The target is the antirestriction protein ArdR from the Pseudomonas syringae group: MQQLIEALRSTAAKWRAGNLEYREGVVLIWQGAVYGWKDSLRDPSDENPGVYAVNETDHIFIAEGGDECNGAKCWVAAVLDNK

The starting binder is a nanobody, numbered sequentially rather than by an antibody scheme: QVQLQESGGGLVAAGGSLRLSCAASGNFSSIAVYGWYRQAPGKERELVASINVPGRKKYADSVKGRFTISRDNAKNTVYLAMASLKPEDTAVYYCAAGLPYGSSLGVDDEKYYQYWGQGTQVTVSS

This is the structural model for those sequences.
Amino acid sequence: MQQLIEALRSTAAKWRAGNLEYREGVVLIWQGAVYGWKDSLRDPSDENPGVYAVNETDHIFIAEGGDECNGAKCWVAAVLDNK
Amino acid sequence: QVQLQESGGGLVAAGGSLRLSCAASGNFSSIAVYGWYRQAPGKERELVASINVPGRKKYADSVKGRFTISRDNAKNTVYLAMASLKPEDTAVYYCAAGLPYGSSLGVDDEKYYQYWGQGTQVTVSS
């Protein structure tokens, strides 16, 4: 969990460093690589279940529910479990 | 700096099948989504199908169950398999590609797609 969170944040930060005009919104990550950006955390049905989104303050979300044919049903905050 | 080339169009009888191909060249590793659009004479261009990097596929209601979009990453090629073709499917079919900068746009919006092929004619005879 912690290593995944750090990798997602690092990947998003590297993308934003090369794309400075895209400061807000969410960076979309699939299998460790950025594939898109959206101006807000919206329209989960446009994405596969399992896609990560990382916002400008390093909060991480995952697209959950649904399937490849219908897209995800919702965005869910990734919970950091330190227990 | 991405070039798209369609192929596979032609004349086919109603009920027949065709498979369109869209070969991508140039700096295509940055593409977030591929789409197939079509435009029949006197009509607005419409999205037929799209596929994004993770594999999320979308279809127009008029083609669901008959058309299938797919991607072969090894060949850098996107396909549109068309079955049970009808005369109303007659149109010029365009391949389109969008970059990861799809800000406020959904994949259904033509403005999301920065690169377009020249089009391939599909004619379905009755």

The site has an aromatic side and a more polar one. The binder's CDR3 loop lies against target W15, Y22 and the strand from Y35 to W37. Its CDR2 loop sets P54 among target W30, Y35, N48 and V51, and reaches toward target D46 and the loop around C69.

All structures here, like every gain, loss or tie, are computed rather than measured. Each variant is compared with its parent, the best design so far.

## Positions 55 and 102

What does G55H + G102F do? Predicted affinity decreases. The glycines only graze the target, and neither new ring finds a lasting contact. Binder P100 also loses its backbone hydrogen bond with target W37.

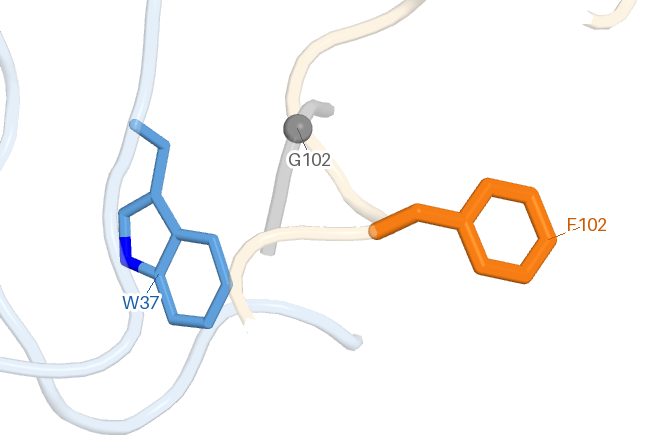
G102F near target W37, with the old residue gray, the new one orange and the target blue. Only one of the repeated predictions is pictured each time, with dashes for its possible hydrogen bonds; some don't hold up in repeat predictions, and the text doesn't count them.

## Proline at 55

How does G55P fare? Predicted affinity decreases sharply. G55 sits lightly against target N48 and E68, while the variant cannot be placed reliably. Proline may forbid a backbone shape that glycine allows.

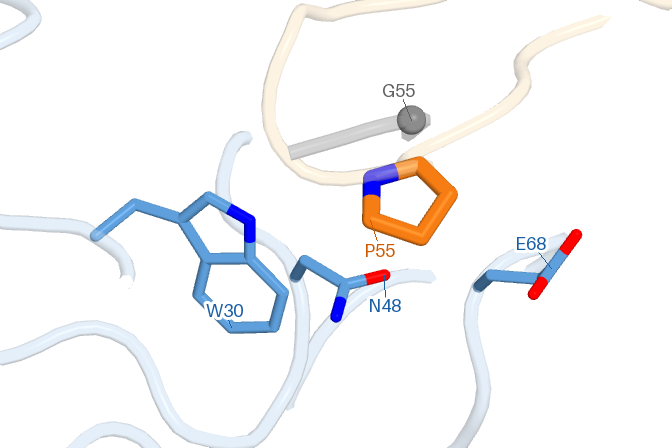
G55P with target W30, N48 and E68.

## Positions 57 and 100

What about K57D + P100M? The pair decreases predicted affinity. Methionine rests on target W15 and G36, but lacks proline's contact with Y35 and backbone bond to W37. Binder position 57 loses its faint contact with target E68 and C69.

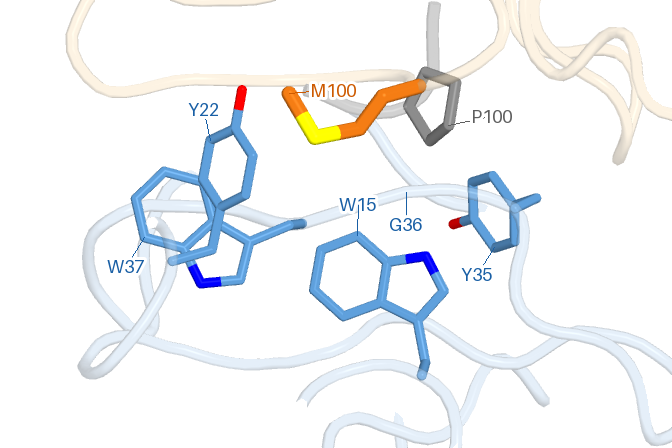
P100M with target W15, Y35, G36 and W37.

## Glycine at 103

Does S103G matter? Predicted affinity stays about level, and the parent is kept. Both residues merely brush target W37 and K38, so the serine probably contributes little in this pose.

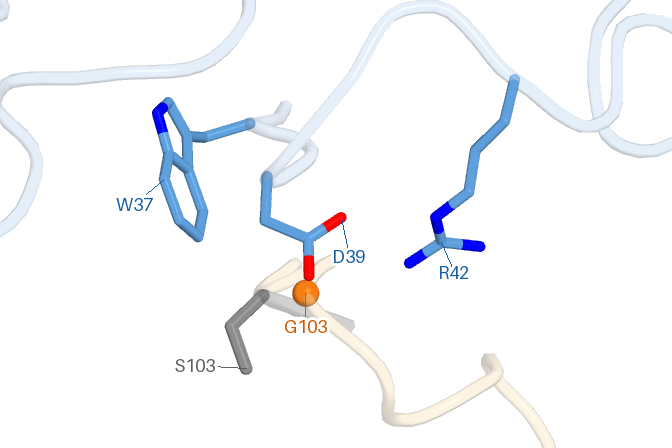
S103G with target W37, D39 and R42.

## Positions 55, 101 and 103

What follows from G55Y + Y101F + S103K? Predicted affinity decreases steeply. The parent's Y101 lies on target W15 and Y22, but the variant has no dependable pose to compare, and no single change can be blamed.

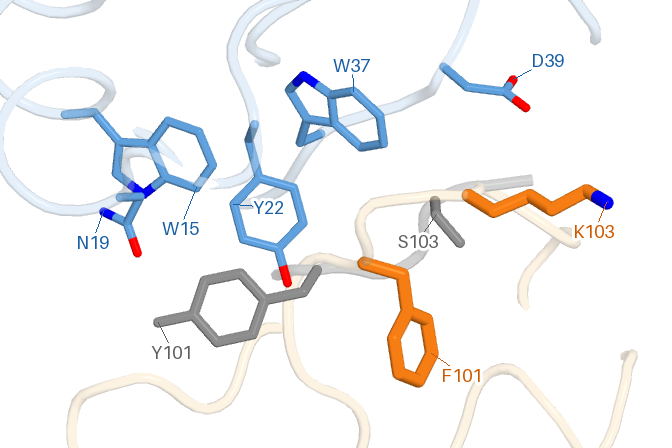
Y101F + S103K with target W15, Y22 and W37.

## Valine at 54

What happens with P54V? There is a large decrease in predicted affinity. Proline nestles among target W30, Y35, N48 and V51, whereas valine yields no convincing pose. Both are hydrophobic, so the ring's shape or rigidity probably matters.

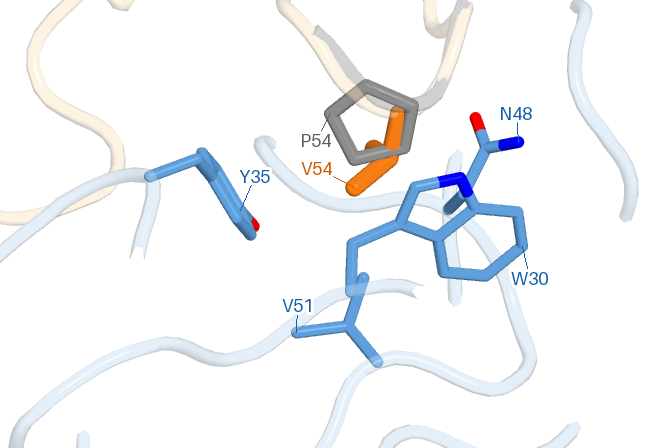
P54V laid onto the parent's pose, with target W30, Y35, N48 and V51.

## Glutamine at 55

And G55Q? Predicted affinity decreases. Glutamine still skims target N48 but no longer E68. With every replacement here faring worse, alone or in company, the loop seems to need glycine's small size or flexibility.

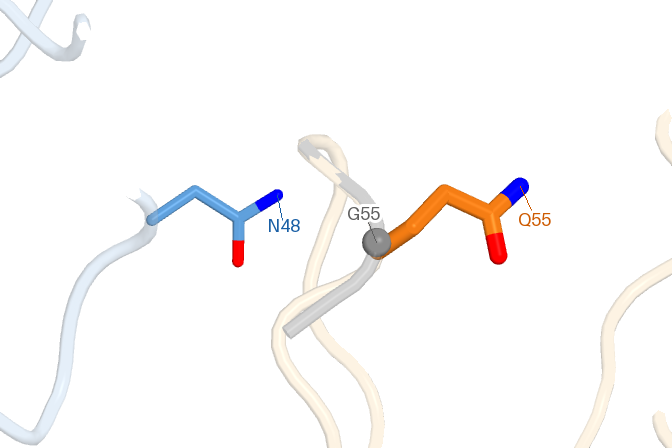
G55Q beside target N48.

## Positions 52, 53 and 100

How does N52D + V53A + P100V compare? Predicted affinity decreases greatly, and no trustworthy pose emerges. Binder N52 bonds to the backbone of target D46, so aspartate there might be repelled. The other changes alter residues that lean on target Y35.

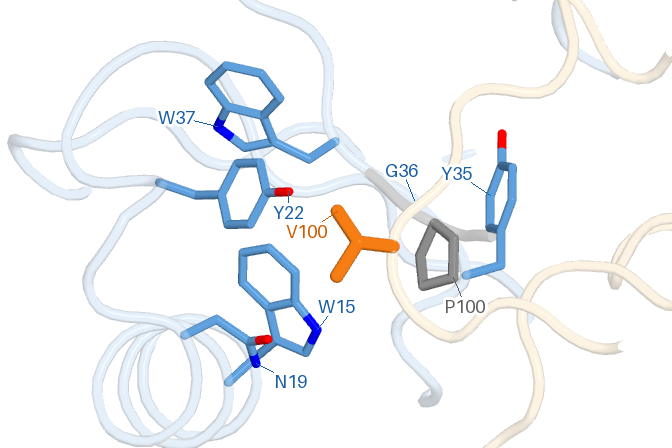
P100V with target W15, Y35, G36 and W37.

## Positions 56 and 101

What comes of R56Y + Y101L? Predicted affinity decreases, with the pose uncertain. The parent's R56 hydrogen-bonds to the backbone of target S45, C69 and N70, a network tyrosine is unlikely to reproduce. Losing the binder's aromatic ring at 101 may also contribute.

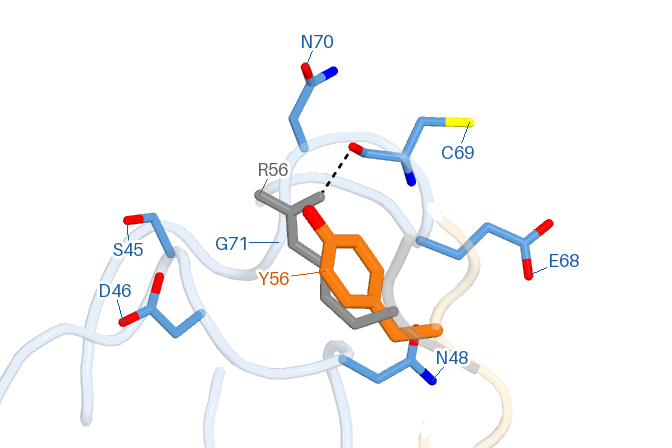
R56Y with target S45, D46, C69 and N70.

## Positions 52 and 108

What does N52T + D108N bring? Predicted affinity increases, and this becomes the parent. Threonine gives up the bond to target D46, and position 108 has no steady contact before or after. The benefit may be indirect: binder S103 now bonds to the backbone of target W37, and binder S104 settles against W37 and K38.

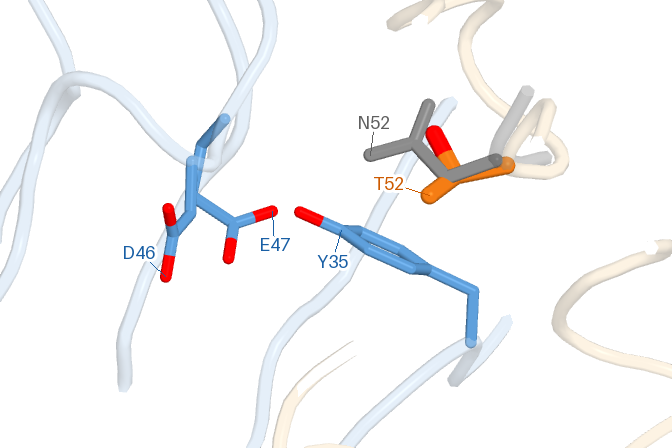
N52T with target Y35, D46 and E47.

## Arginine at 102

What is the effect of G102R? Predicted affinity is essentially unchanged, so the parent stays. Unlike glycine, arginine reaches target W15 and Y22 and hydrogen-bonds to N19. However, binder P100 loses its hold on target G36 and W37, which may cancel the gain.

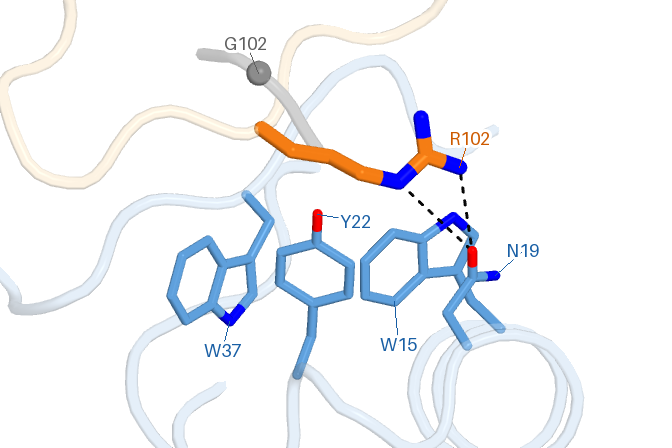
G102R with target W15, N19 and Y22.

## Positions 56 and 100

Where does R56N + P100V lead? Predicted affinity decreases sharply. The shorter asparagine touches target E47 and N48 but lacks arginine's bonds to S45, C69 and N70. Binder positions 100, 103 and 104 all lose hydrogen bonds to target W37, so both loops give up anchors.

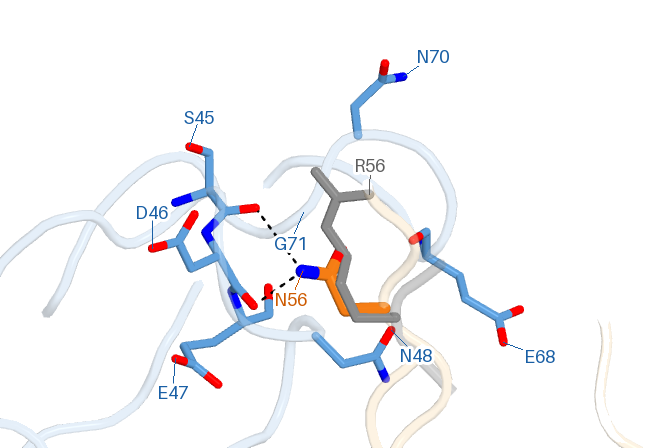
R56N with target S45, E47, N48 and N70.

## Positions 58, 101 and 104

How about K58L + Y101L + S104A? A large decrease in predicted affinity follows. L58 cannot form lysine's salt bridge with target D46, and A104 drops serine's hydrogen bonds with target W37, D39 and R42. L101 still meets target W15 and Y22, making the polar losses the likelier cause.

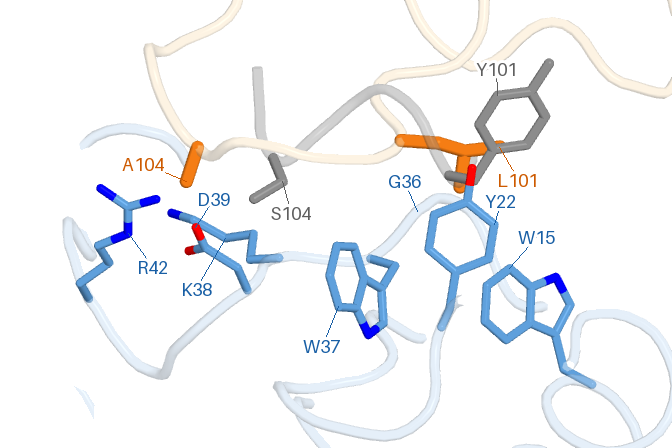
Y101L + S104A with target W15, Y22, W37, D39 and R42.

## Positions 101 and 103

What does Y101V + S103W do? It decreases predicted affinity. Valine keeps contact with target W15 and Y22, but tryptophan loses serine's bond to target W37, and binder S104 comes away from that strand too. The bulky ring may not fit there.

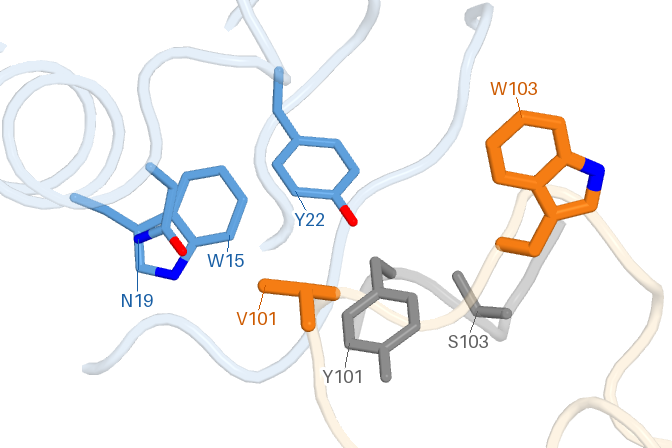
Y101V + S103W with target W15, N19 and Y22, the old binder laid onto the new pose.

## Positions 100, 102 and 105

What happens with P100L + G102R + L105R? Predicted affinity increases, and all three changes carry forward. Leucine covers target W15, Y22 and G36, giving up proline's contacts with Y35 and W37. Binder Y101 shifts from target Y22 to L28 and Y35, pairing with the Y35 backbone.

Binder R102 gains contact with target W37, while position 105 remains unengaged. CDR3 seems to find a better seat along the strand, though no one change can take the credit.

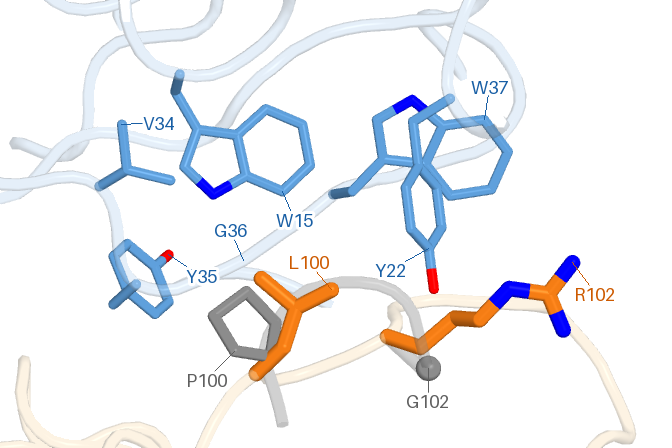
P100L + G102R with target W15, Y22, G36 and W37.

## Alanine at 98

Does G98A make a difference? Predicted affinity increases, giving a new parent. Neither residue holds a target contact. Elsewhere, binder R56 regains a backbone bond to target N48, and binder R102 leaves target W37. Alanine may steady the base of CDR3, but the contacts do not settle the cause.

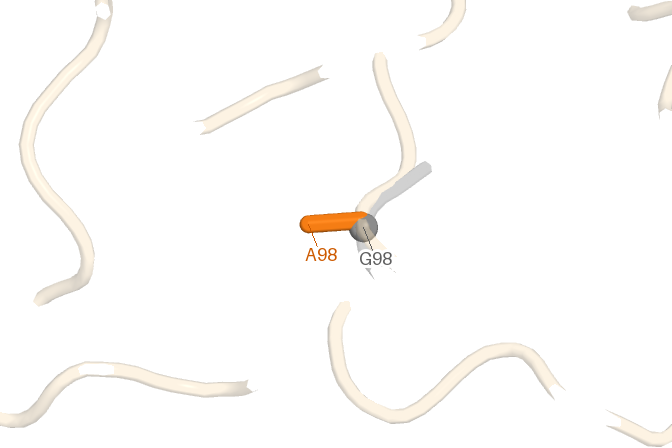
G98A, with no target residue close enough to draw.

## Aspartate at 114

And Q114D? Predicted affinity holds about steady, and the change is not kept. Neither side chain engages the target. Binder R56 loses its backbone bond to target N48, apparently at little cost.

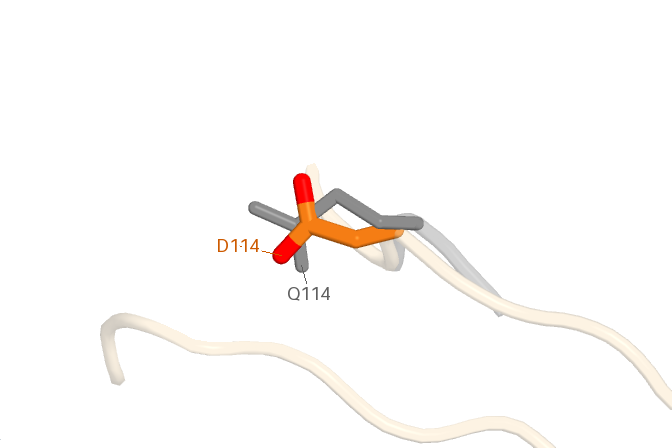
Q114D, with no target residue close enough to draw.

## Positions 54, 101 and 102

How does P54H + Y101F + R102Y fare? Predicted affinity decreases greatly. Histidine keeps proline's neighbors and adds hydrogen bonds to target Y35 and E47, while Y102 adds contact with target W37. But F101 loses tyrosine's bond to target E47 and its packing on L28 and G36, and binder K57 loses its backbone bond with target E68. These losses, or strain from replacing proline, may outweigh the additions.

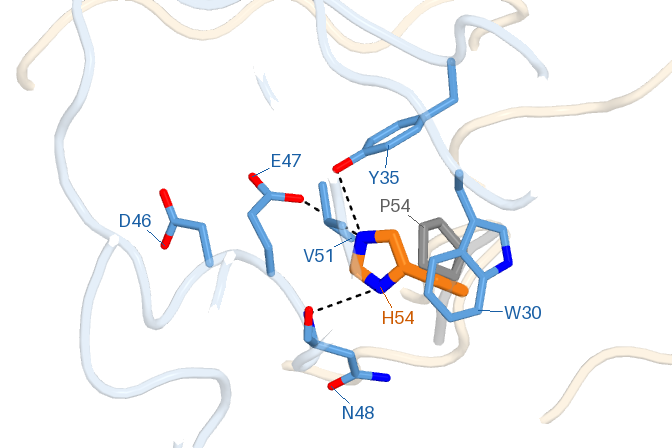
P54H with target W30, Y35, E47, N48 and V51.

## Tyrosine at 103

What does S103Y do? Predicted affinity decreases steeply. Tyrosine keeps the backbone pairing with target W37 and adds bonds to D39, D43 and D46, but loses serine's bonds to K38 and E47. The contacts alone do not explain so large a drop, though a small residue may simply fit better.

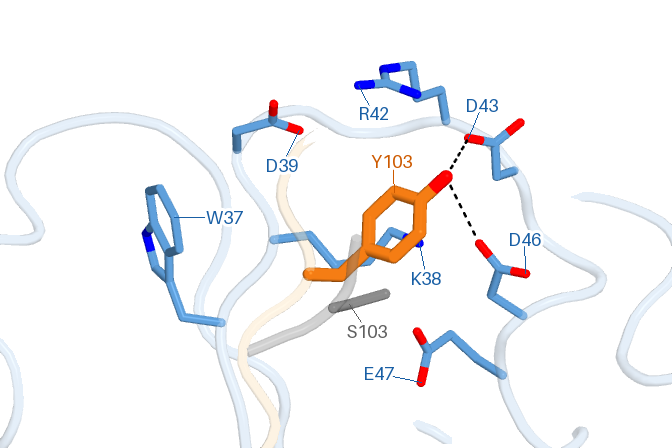
S103Y with target W37, K38, D43, D46 and E47.

## What ArdR wants from a binder

The best design carries N52T + G98A + P100L + G102R + L105R + D108N, with a confidently modelled interface and a large increase in predicted affinity over the start.

Its sequence is: QVQLQESGGGLVAAGGSLRLSCAASGNFSSIAVYGWYRQAPGKERELVASITVPGRKKYADSVKGRFTISRDNAKNTVYLAMASLKPEDTAVYYCAAALLYRSSRGVNDEKYYQYWGQGTQVTVSS

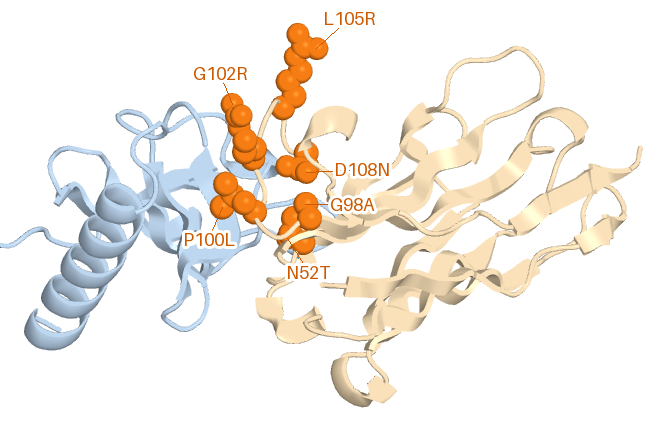
The final complex, with the target pale blue, the binder pale orange and the changed side chains as orange spheres.

In CDR2, the predictions favor proline at 54 against target W30, Y35 and V51, followed by glycine at 55. They also favor arginine at 56 for bonding to the target's backbone and lysine at 58 opposite target D46, although these two are only tested alongside other changes.

In CDR3, they favor alanine at 98 and a loop whose backbone pairs with the target strand at Y35 and W37. In the best design, hydrophobic L100 covers target W15 and Y22, with R102 also on Y22, while the hydroxyl-bearing Y101 and S103 bond to target E47.

The predictions argue against replacing binder P54 or G55, removing the positive side chains at 56 and 58, or putting bulk at 103. Extra contacts alone do not guarantee higher predicted affinity, and a residue that never touches the target can still raise it.